Redesigning a minibinder against a LuxR family transcriptional regulator

Our target is a LuxR family transcriptional regulator from Bacteroidota, with this sequence: MNKIDKKQLKAEFLDSKPLMGVLTIYNRVENKTYIADSLNLTALSNRIRFMLNMGQFDNKNLQADWNQLGEGNFLFENAVIIPFENDKIIDYKRVVHHAATELKSKVSETTSIY

We start from this 80-residue minibinder: SGKKKLERRTVKFSKKNLEYFLKWEKDAKDDEERKEVKKTFKHYMKIYDLAVKKLIKDGKIKDKKQIEDGTTVEIDVEVD

Here is the predicted structure of the unmutated complex.
């Protein structure tokens, strides 16, 4: 594969649609879960890891546990993935928010929520 | 004491953390998020400089080239 082909494949990759849904971050030591919705789960996951490693994440309880326990004790999971539907007008921001609210209700029965 | 407010921050020096930032920057979906990415990077550079100074002050390194991957440091950061 020459340089032209590699550039073309990179451009096609960058045009792919992002995954949307609900991210969970599970603290396996304290049995606590952080839950957030997003229209771009990969970007959210990378932003959160970056901010936590800088000591700058806005959830101070998660930040404190991250500092004490280290990144390896947290499981990142795309717990809900909302499929994109062509030809429909859907308020996806509302959909992912509702999915996160529902998941929080379920998870809170057995796990502390951040 | 004055009006300055300081918060303790734990900073991890990590090549992987730069990768997280670059992936976030690449995946930013609109101009508002790209603006937030730029603002966050400027803030990160200030934190990085403070963390390097702390490591030097504590005798852990002589200059930033000696920082090993995975090093953590606690610093006090001025906040709003």
């Amino acid at each position: 594969m020459n340089k032209i082909d590699k550039k073309q494949l990179k451009a096609e990759f960058l045009d792919s649609k992002p995954l949307m849904g609900v991210l969970t971050i599970y603290n396996r030591v304290e049995n606590k879960t952080y839950i957030a919705d997003s229209l771009n789960l990969t970007a959210l996951s990378n932003r959160i890891r970056f901010m936590l490693n800088m000591g700058q994440f806005d959830n101070k309880n998660l930040q404190a546990d991250w500092n004490q326990l280290g990144e390896g004790n947290f499981l990142f999971e795309n717990a809900v993935i909302i499929p994109f539907e062509n030809d429909k007008i859907i308020d996806y921001k509302r959909v992912v928010h509702h999915a996160a609210t529902e998941l929080k209700s379920k998870v809170s029965e057995t796990t502390s929520i951040y | 004491s004055g009006k300055k407010k300081l918060e303790r921050r734990t900073v991890k020096f990590s090549k992987k953390n730069l990768e997280y930032f670059l992936k976030w920057e690449k995946d930013a979906k609109d101009d508002e998020e790209r603006k937030e990415v730029k603002k966050t990077f400027k803030h990160y550079m200030k934190i990085y400089d403070l963390a390097v100074k702390k490591l030097i002050k504590d005798g852990k390194i002589k200059d930033k080239k000696q920082i090993e991957d995975g090093t953590t440091v606690e610093i006090d950061v001025e906040v709003d």

Every structure and binding outcome we discuss is a computational prediction, with no measurement behind it.

We begin with two substitutions in the binder's first helix, Y20→F and K23→M. Y20 rests against target R49, F50 and E71 and hydrogen bonds to E71, while K23 touches target N46. The model suggests that the pair leaves affinity about where it was, so the starting design remains our parent sequence, the one we build on. F20 lies against N46, R49 and F50 but has no hydroxyl for E71, and M23 finds no lasting partner. The binder also shifts, trading a backbone hydrogen bond to target G55 for one to M54, so gains may offset losses.

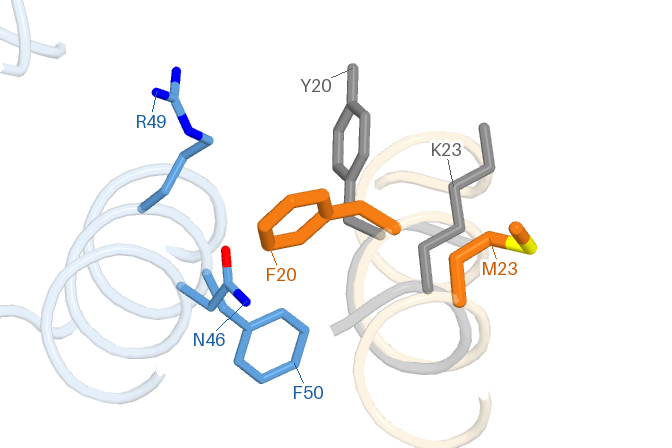
Y20→F and K23→M near target N46, R49 and F50, with the old binder laid onto the new pose, old side chains in gray, new ones in orange and target residues in blue. Here and below, any dashes link polar atoms that lie close in one sampled model; some don't hold up in repeat predictions, and the text doesn't count them.

Next come D27→Q in the first helix and Y44→M in the second. D27 touches target A43 and has a backbone hydrogen bond to N40, and Y44 covers target F50 and M54. This variant is predicted to be affinity-enhancing, and we keep both substitutions. Q27 adds contact with target T42 and hydrogen bonds to N46 and the backbone of A43, while M44 covers the same hydrophobic pair as before. Glutamine's reach may help, as may methionine's flexibility, but we cannot separate the two.

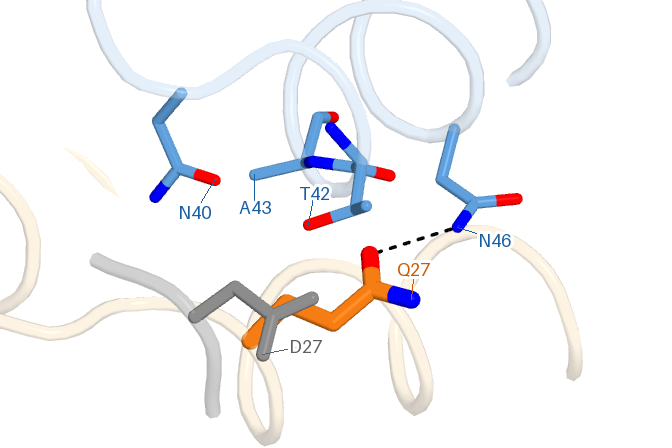
D27→Q with target N40, T42, A43 and N46.

Now consider W24→F together with Q27→G. W24, in the first helix, lies across target A43, N46 and R47, beside the contacts we just saw for Q27. In the prediction, this variant performs far worse than the parent sequence. F24 keeps the same neighbors with a smaller ring, while G27 retains only the backbone bond to N40. Lost contact area and glycine's tendency to loosen a helix are both plausible causes.

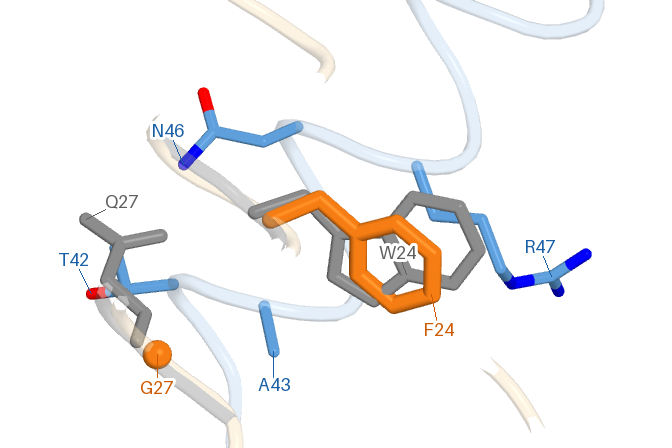
W24→F and Q27→G with target T42, A43, N46 and R47.

Our next step changes two binder loops, with D30→G and K65→S. Neither original residue has a steady partner on the target. The model suggests that affinity ends up higher than before, and both substitutions join the parent sequence. The new residues make no lasting contact either, so the interface offers no explanation. Glycine might ease a turn in its loop, but that is a guess.

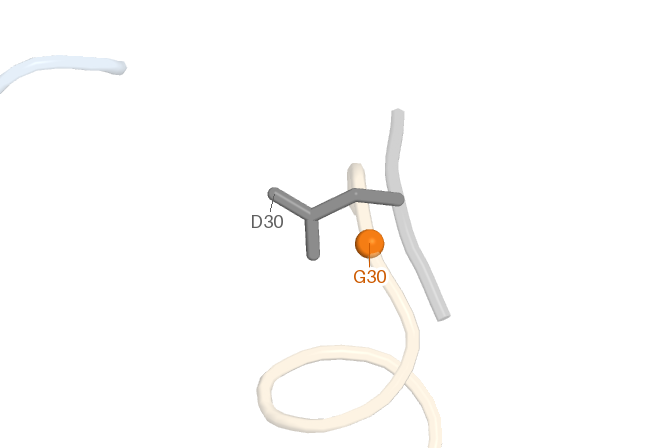
D30→G, with no target residue close enough to be drawn.

On the binder's first strand we try F13→I, where the phenylalanine has no regular contact with the target. The variant is predicted to be affinity-enhancing, and we carry it forward. Isoleucine does not engage the target either. Here the credit belongs to a single substitution, whose effect may be indirect, perhaps through how the strand sits in the binder's own fold.

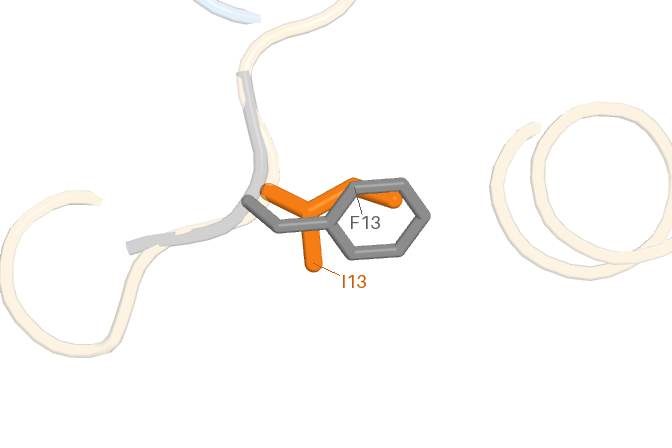
F13→I, with no target residue near enough to show.

Then we pair K29→L, in a loop, with I47→Y, in the second helix. K29 only grazes target S16 and N40, and I47 sits against target M54. The modelled variant performs worse than the parent sequence. L29 reaches target P18, and Y47 spans M54 and Q56. A few contacts appear elsewhere, while binder R9 and H43 lose their hydrogen bonds to Q56. The bulky ring may fit this spot poorly, though the leucine could share the blame.

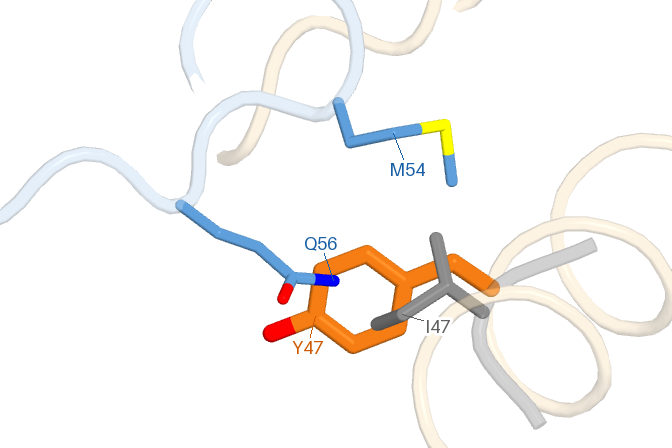
I47→Y with target M54 and Q56.

Suppose we combine I47→Y with Q27→M. Again I47 starts against target M54, while Q27 engages N40, T42, A43 and N46. The model suggests that this leaves affinity far lower than before. Y47 behaves as it did a moment ago, and M27 keeps only a contact with A43. Because this pairing costs more than the previous one, we might infer that the thinner contact at position 27 adds to the damage.

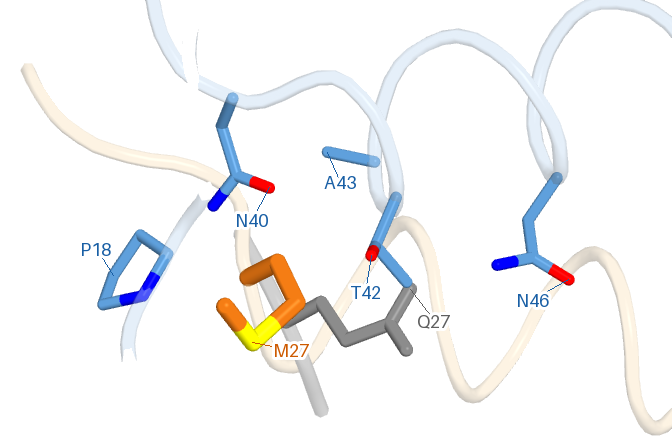
Q27→M with target P18, N40, T42, A43 and N46.

With V52→I we enlarge a second-helix residue that has no steady hold on the target. The variant is predicted to be affinity-preserving, and the parent sequence stands. Isoleucine also stays out of the interface, so its extra carbon presumably has little to act on.

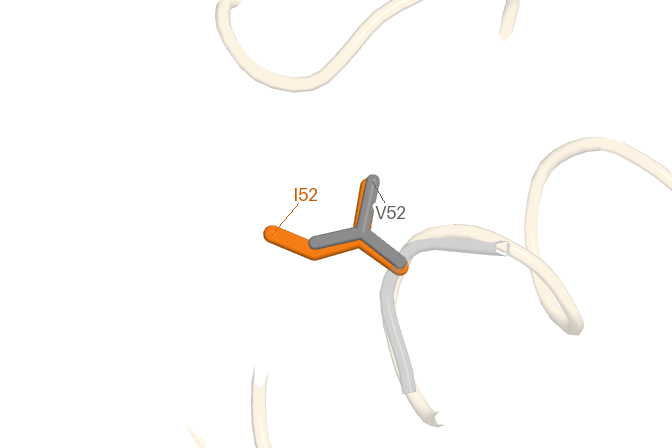
V52→I, with no target residue within drawing range.

The next step makes four substitutions along the second helix: E32→K, T40→A, F41→K and H43→D. Binder T40 touches target F50, H43 contacts and hydrogen bonds to target Q56, and the other two have no regular partners. In the calculation, this variant performs better than the parent sequence, and we adopt all four.

Binder K32 and K41 stay off the target, A40 only brushes F50 and M51, and D43 scarcely reaches Q56, which also loses its hydrogen bond from binder R9. But binder W24 now extends its contacts to F50 and M51, and binder E36 meets target R47. Perhaps the small alanine lets tryptophan settle onto the hydrophobic patch, although we cannot credit any one substitution. Notice that the gain comes despite losing hydrogen bonds to Q56.

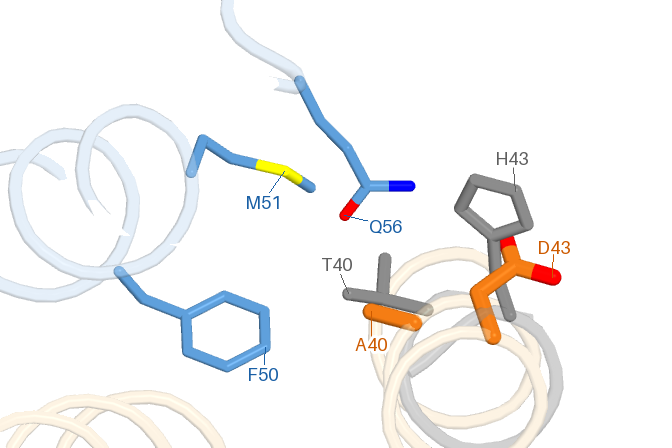
T40→A and H43→D with target F50, M51 and Q56.

Here are another four: K23→Q, Q27→N, E68→K and T72→I. K23 touches target N46, and Q27 has its contacts with N40, T42, A43 and N46. E68, in a loop, and T72, on the second strand, have none that persist. The model suggests that affinity stays about where it was, so we keep the parent sequence. Q23 still meets N46. The shorter N27 loses the hydrogen bonds to A43 and N46 but keeps the N40 bond and still touches T42 and A43, which hints that the lost bonds are dispensable.

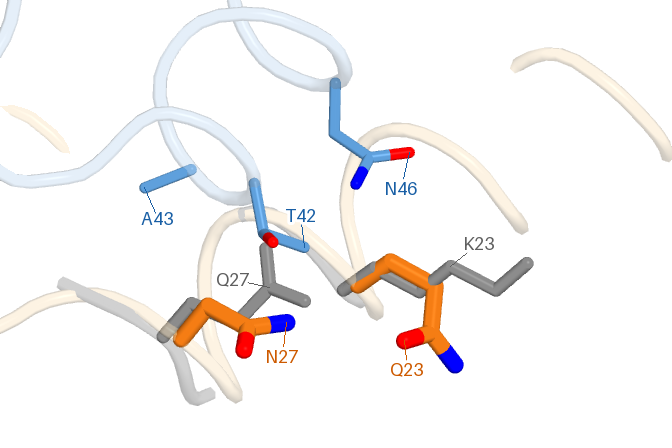
Q27→N and K23→Q with target T42, A43 and N46.

A related set is K23→E, Q27→N, A28→S and T72→I. We start from the same contacts, and the loop residue A28 has no steady partner. This variant is predicted to preserve affinity, and it is not carried forward. E23 touches target N46, N27 behaves as before, and S28 and I72 stay clear. Position 23 seems to care little about charge, which makes sense beside a neutral asparagine.

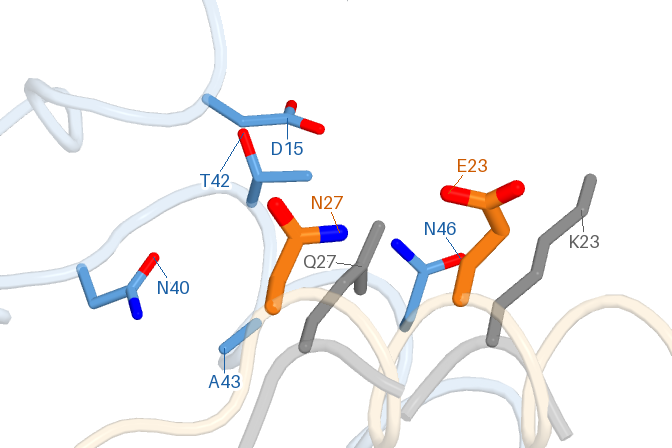
Q27→N and K23→E with target D15, N40, T42, A43 and N46.

Now take K29→R with I47→V. In the current parent sequence, K29 skims target P18 and N40, and I47 rests on target M54 and Q56. The modelled variant performs on par with the parent sequence, which we retain. R29 only brushes N40, and V47 lets go of Q56 while keeping M54. A compact aliphatic group against that methionine may be all this position needs.

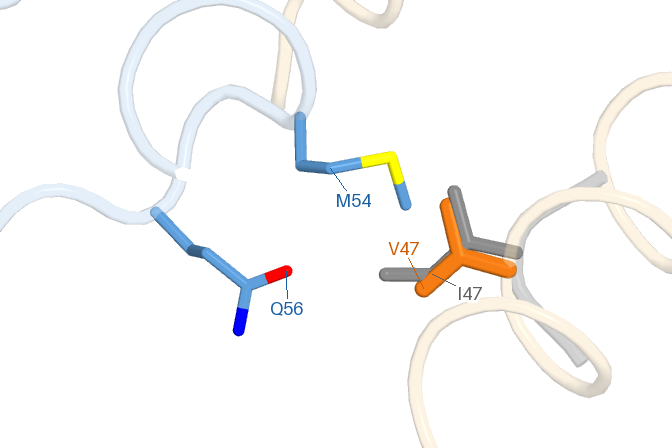
I47→V with target M54 and Q56.

Back in the first helix, we try N17→S and Q27→L. N17 lies against target F50 and N53 and hydrogen bonds to N53, while Q27 engages N40, T42, A43 and N46. The model suggests that affinity is essentially unchanged, so the parent sequence stays. S17 gives up F50 but keeps the bond to N53. L27 keeps the backbone bond to N40 and touches T42 and A43. Leucine's side chain cannot hydrogen bond, so covering those two residues may matter more here than polarity.

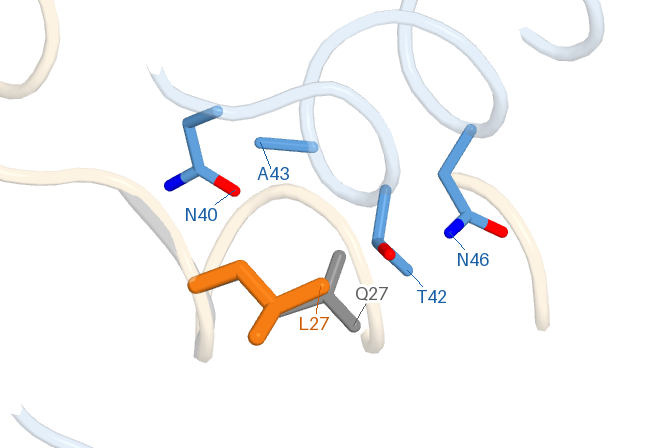
Q27→L with target N40, T42, A43 and N46.

We turn to T10→N and D43→E. T10, on the first strand, pairs its backbone with target G55 and touches N67, while D43 hardly meets target Q56. The variant comes out of the prediction as affinity-preserving, and we leave it aside. N10 keeps N67 but loses the bond to G55, and E43 remains at the fringe of Q56. Apparently the interface can spare this one backbone bond.

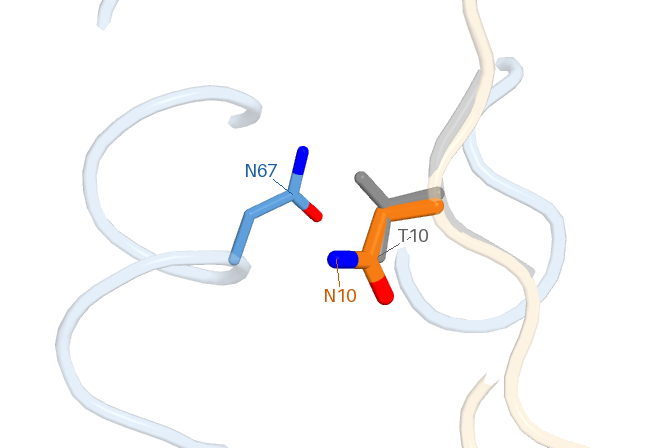
T10→N with target N67.

Further along that strand we make K12→Q. K12 leans on target N53, and their backbones share a hydrogen bond. In the model, the variant performs on par with the parent sequence, so lysine stays. Q12 preserves both interactions, as we might expect if the contact depends more on backbone placement than on a positive charge.

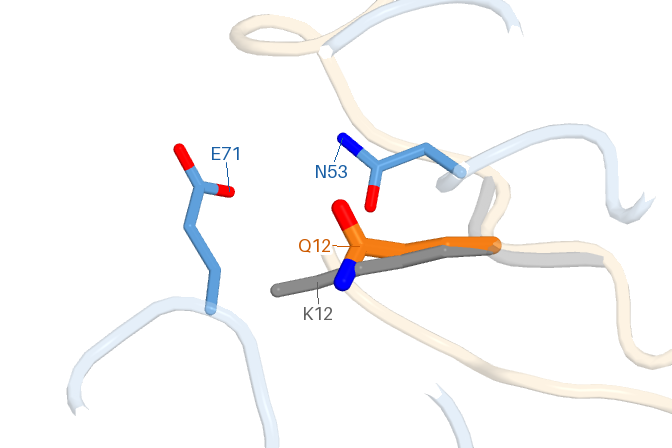
K12→Q with target N53 and E71.

With E33→Q we remove a charge from the second helix, where E33 makes only glancing contact with target N40 and A43. The model suggests that this leaves affinity much as it was, and we keep the glutamate. Q33 has no lasting contact, and binder Q27 loses its backbone bond to N40. This edge of the interface seems forgiving.

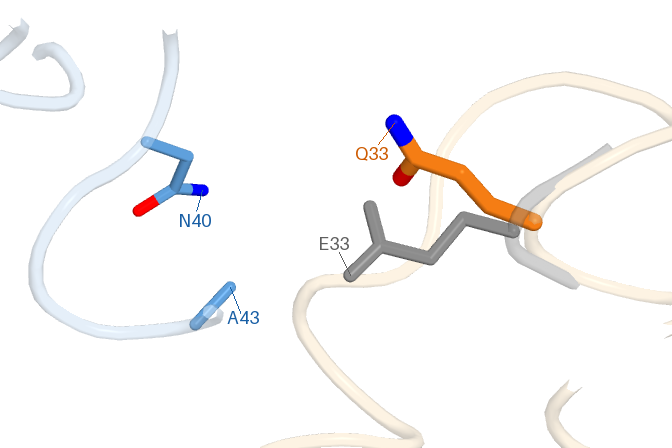
E33→Q with target N40 and A43.

What about N17→Y? Recall that this asparagine sits against target F50 and hydrogen bonds to N53. The variant is predicted to be strongly affinity-lowering. Y17 touches target R49, N53 and E71 and hydrogen bonds to the latter two, and binder K16 gains a salt bridge to E71. However, position 17 leaves F50, and binder Y20 loses both F50 and E71. The large ring probably displaces its neighbor, and the new polar contacts do not appear to repay that loss.

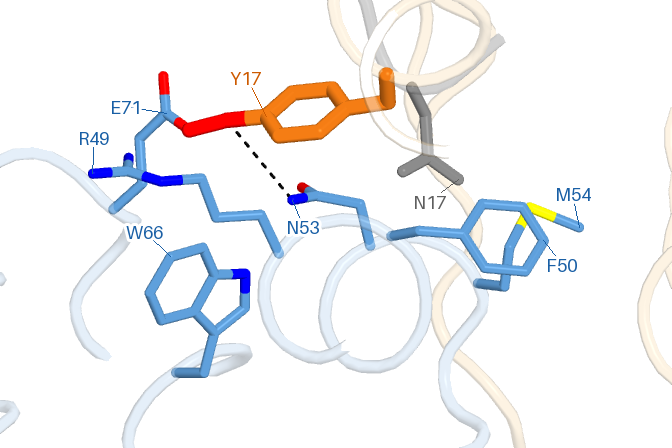
N17→Y with target R49, F50, N53, M54, W66 and E71.

We also try N17→Q with E33→Y, starting from N17 on target F50 and N53, and E33 just grazing N40 and A43. The modelled variant performs far worse than the parent sequence. Q17 still touches F50 and bonds to N53, and Y33 finds no steady partner. But the binder shifts, and its first strand loses contact with target N67 and the backbone bonds to both G55 and N53. The longer side chain at 17 may push the strand away, although the tyrosine could contribute.

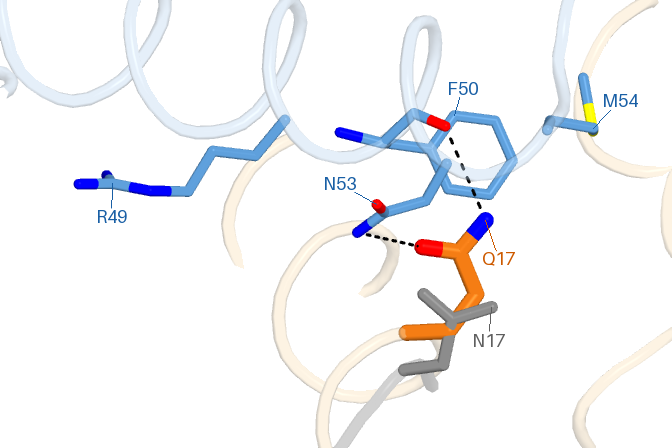
N17→Q with target R49, F50, N53 and M54, the old binder laid onto the new pose.

Our best design therefore carries F13→I, D27→Q, D30→G, E32→K, T40→A, F41→K, H43→D, Y44→M and K65→S. It is predicted to bind far better than the starting design, with a confidently modelled interface.

Its sequence is: SGKKKLERRTVKISKKNLEYFLKWEKQAKGDKERKEVKKAKKDMMKIYDLAVKKLIKDGKIKDKSQIEDGTTVEIDVEVD

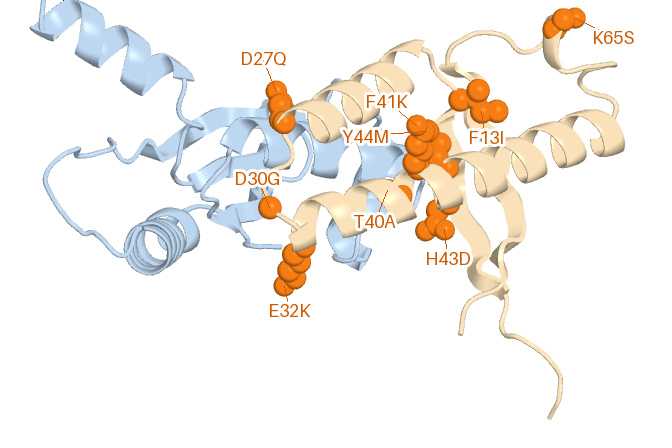
The whole final complex, with the target in pale blue, the binder in pale orange and side chains that differ from the start as orange spheres.

So what does this target want? The predictions favor a hydrophobic cover over its F50, M51 and M54, supplied here by binder V11, Y20, F21, W24, M44, I47 and Y48. On one side, binder T10 and K12 pair their backbones with target G55 and N53. On the other, binder E36 forms a salt bridge with target R47. The favored design has tryptophan at 24 with a small residue at 40, and isoleucine at 13 helps from outside the interface.

At binder position 17, the predictions favor a small polar side chain, asparagine or serine, that bonds to target N53. At 27 they favor one that covers target T42 and A43, as glutamine, asparagine and leucine do, and at 47 a compact isoleucine or valine. They argue against tyrosine at 17 and against losing the strand pairing altogether. With less certainty, because these substitutions came in pairs, they also discourage glutamine at 17, phenylalanine at 24, glycine or methionine at 27, and tyrosine at 47.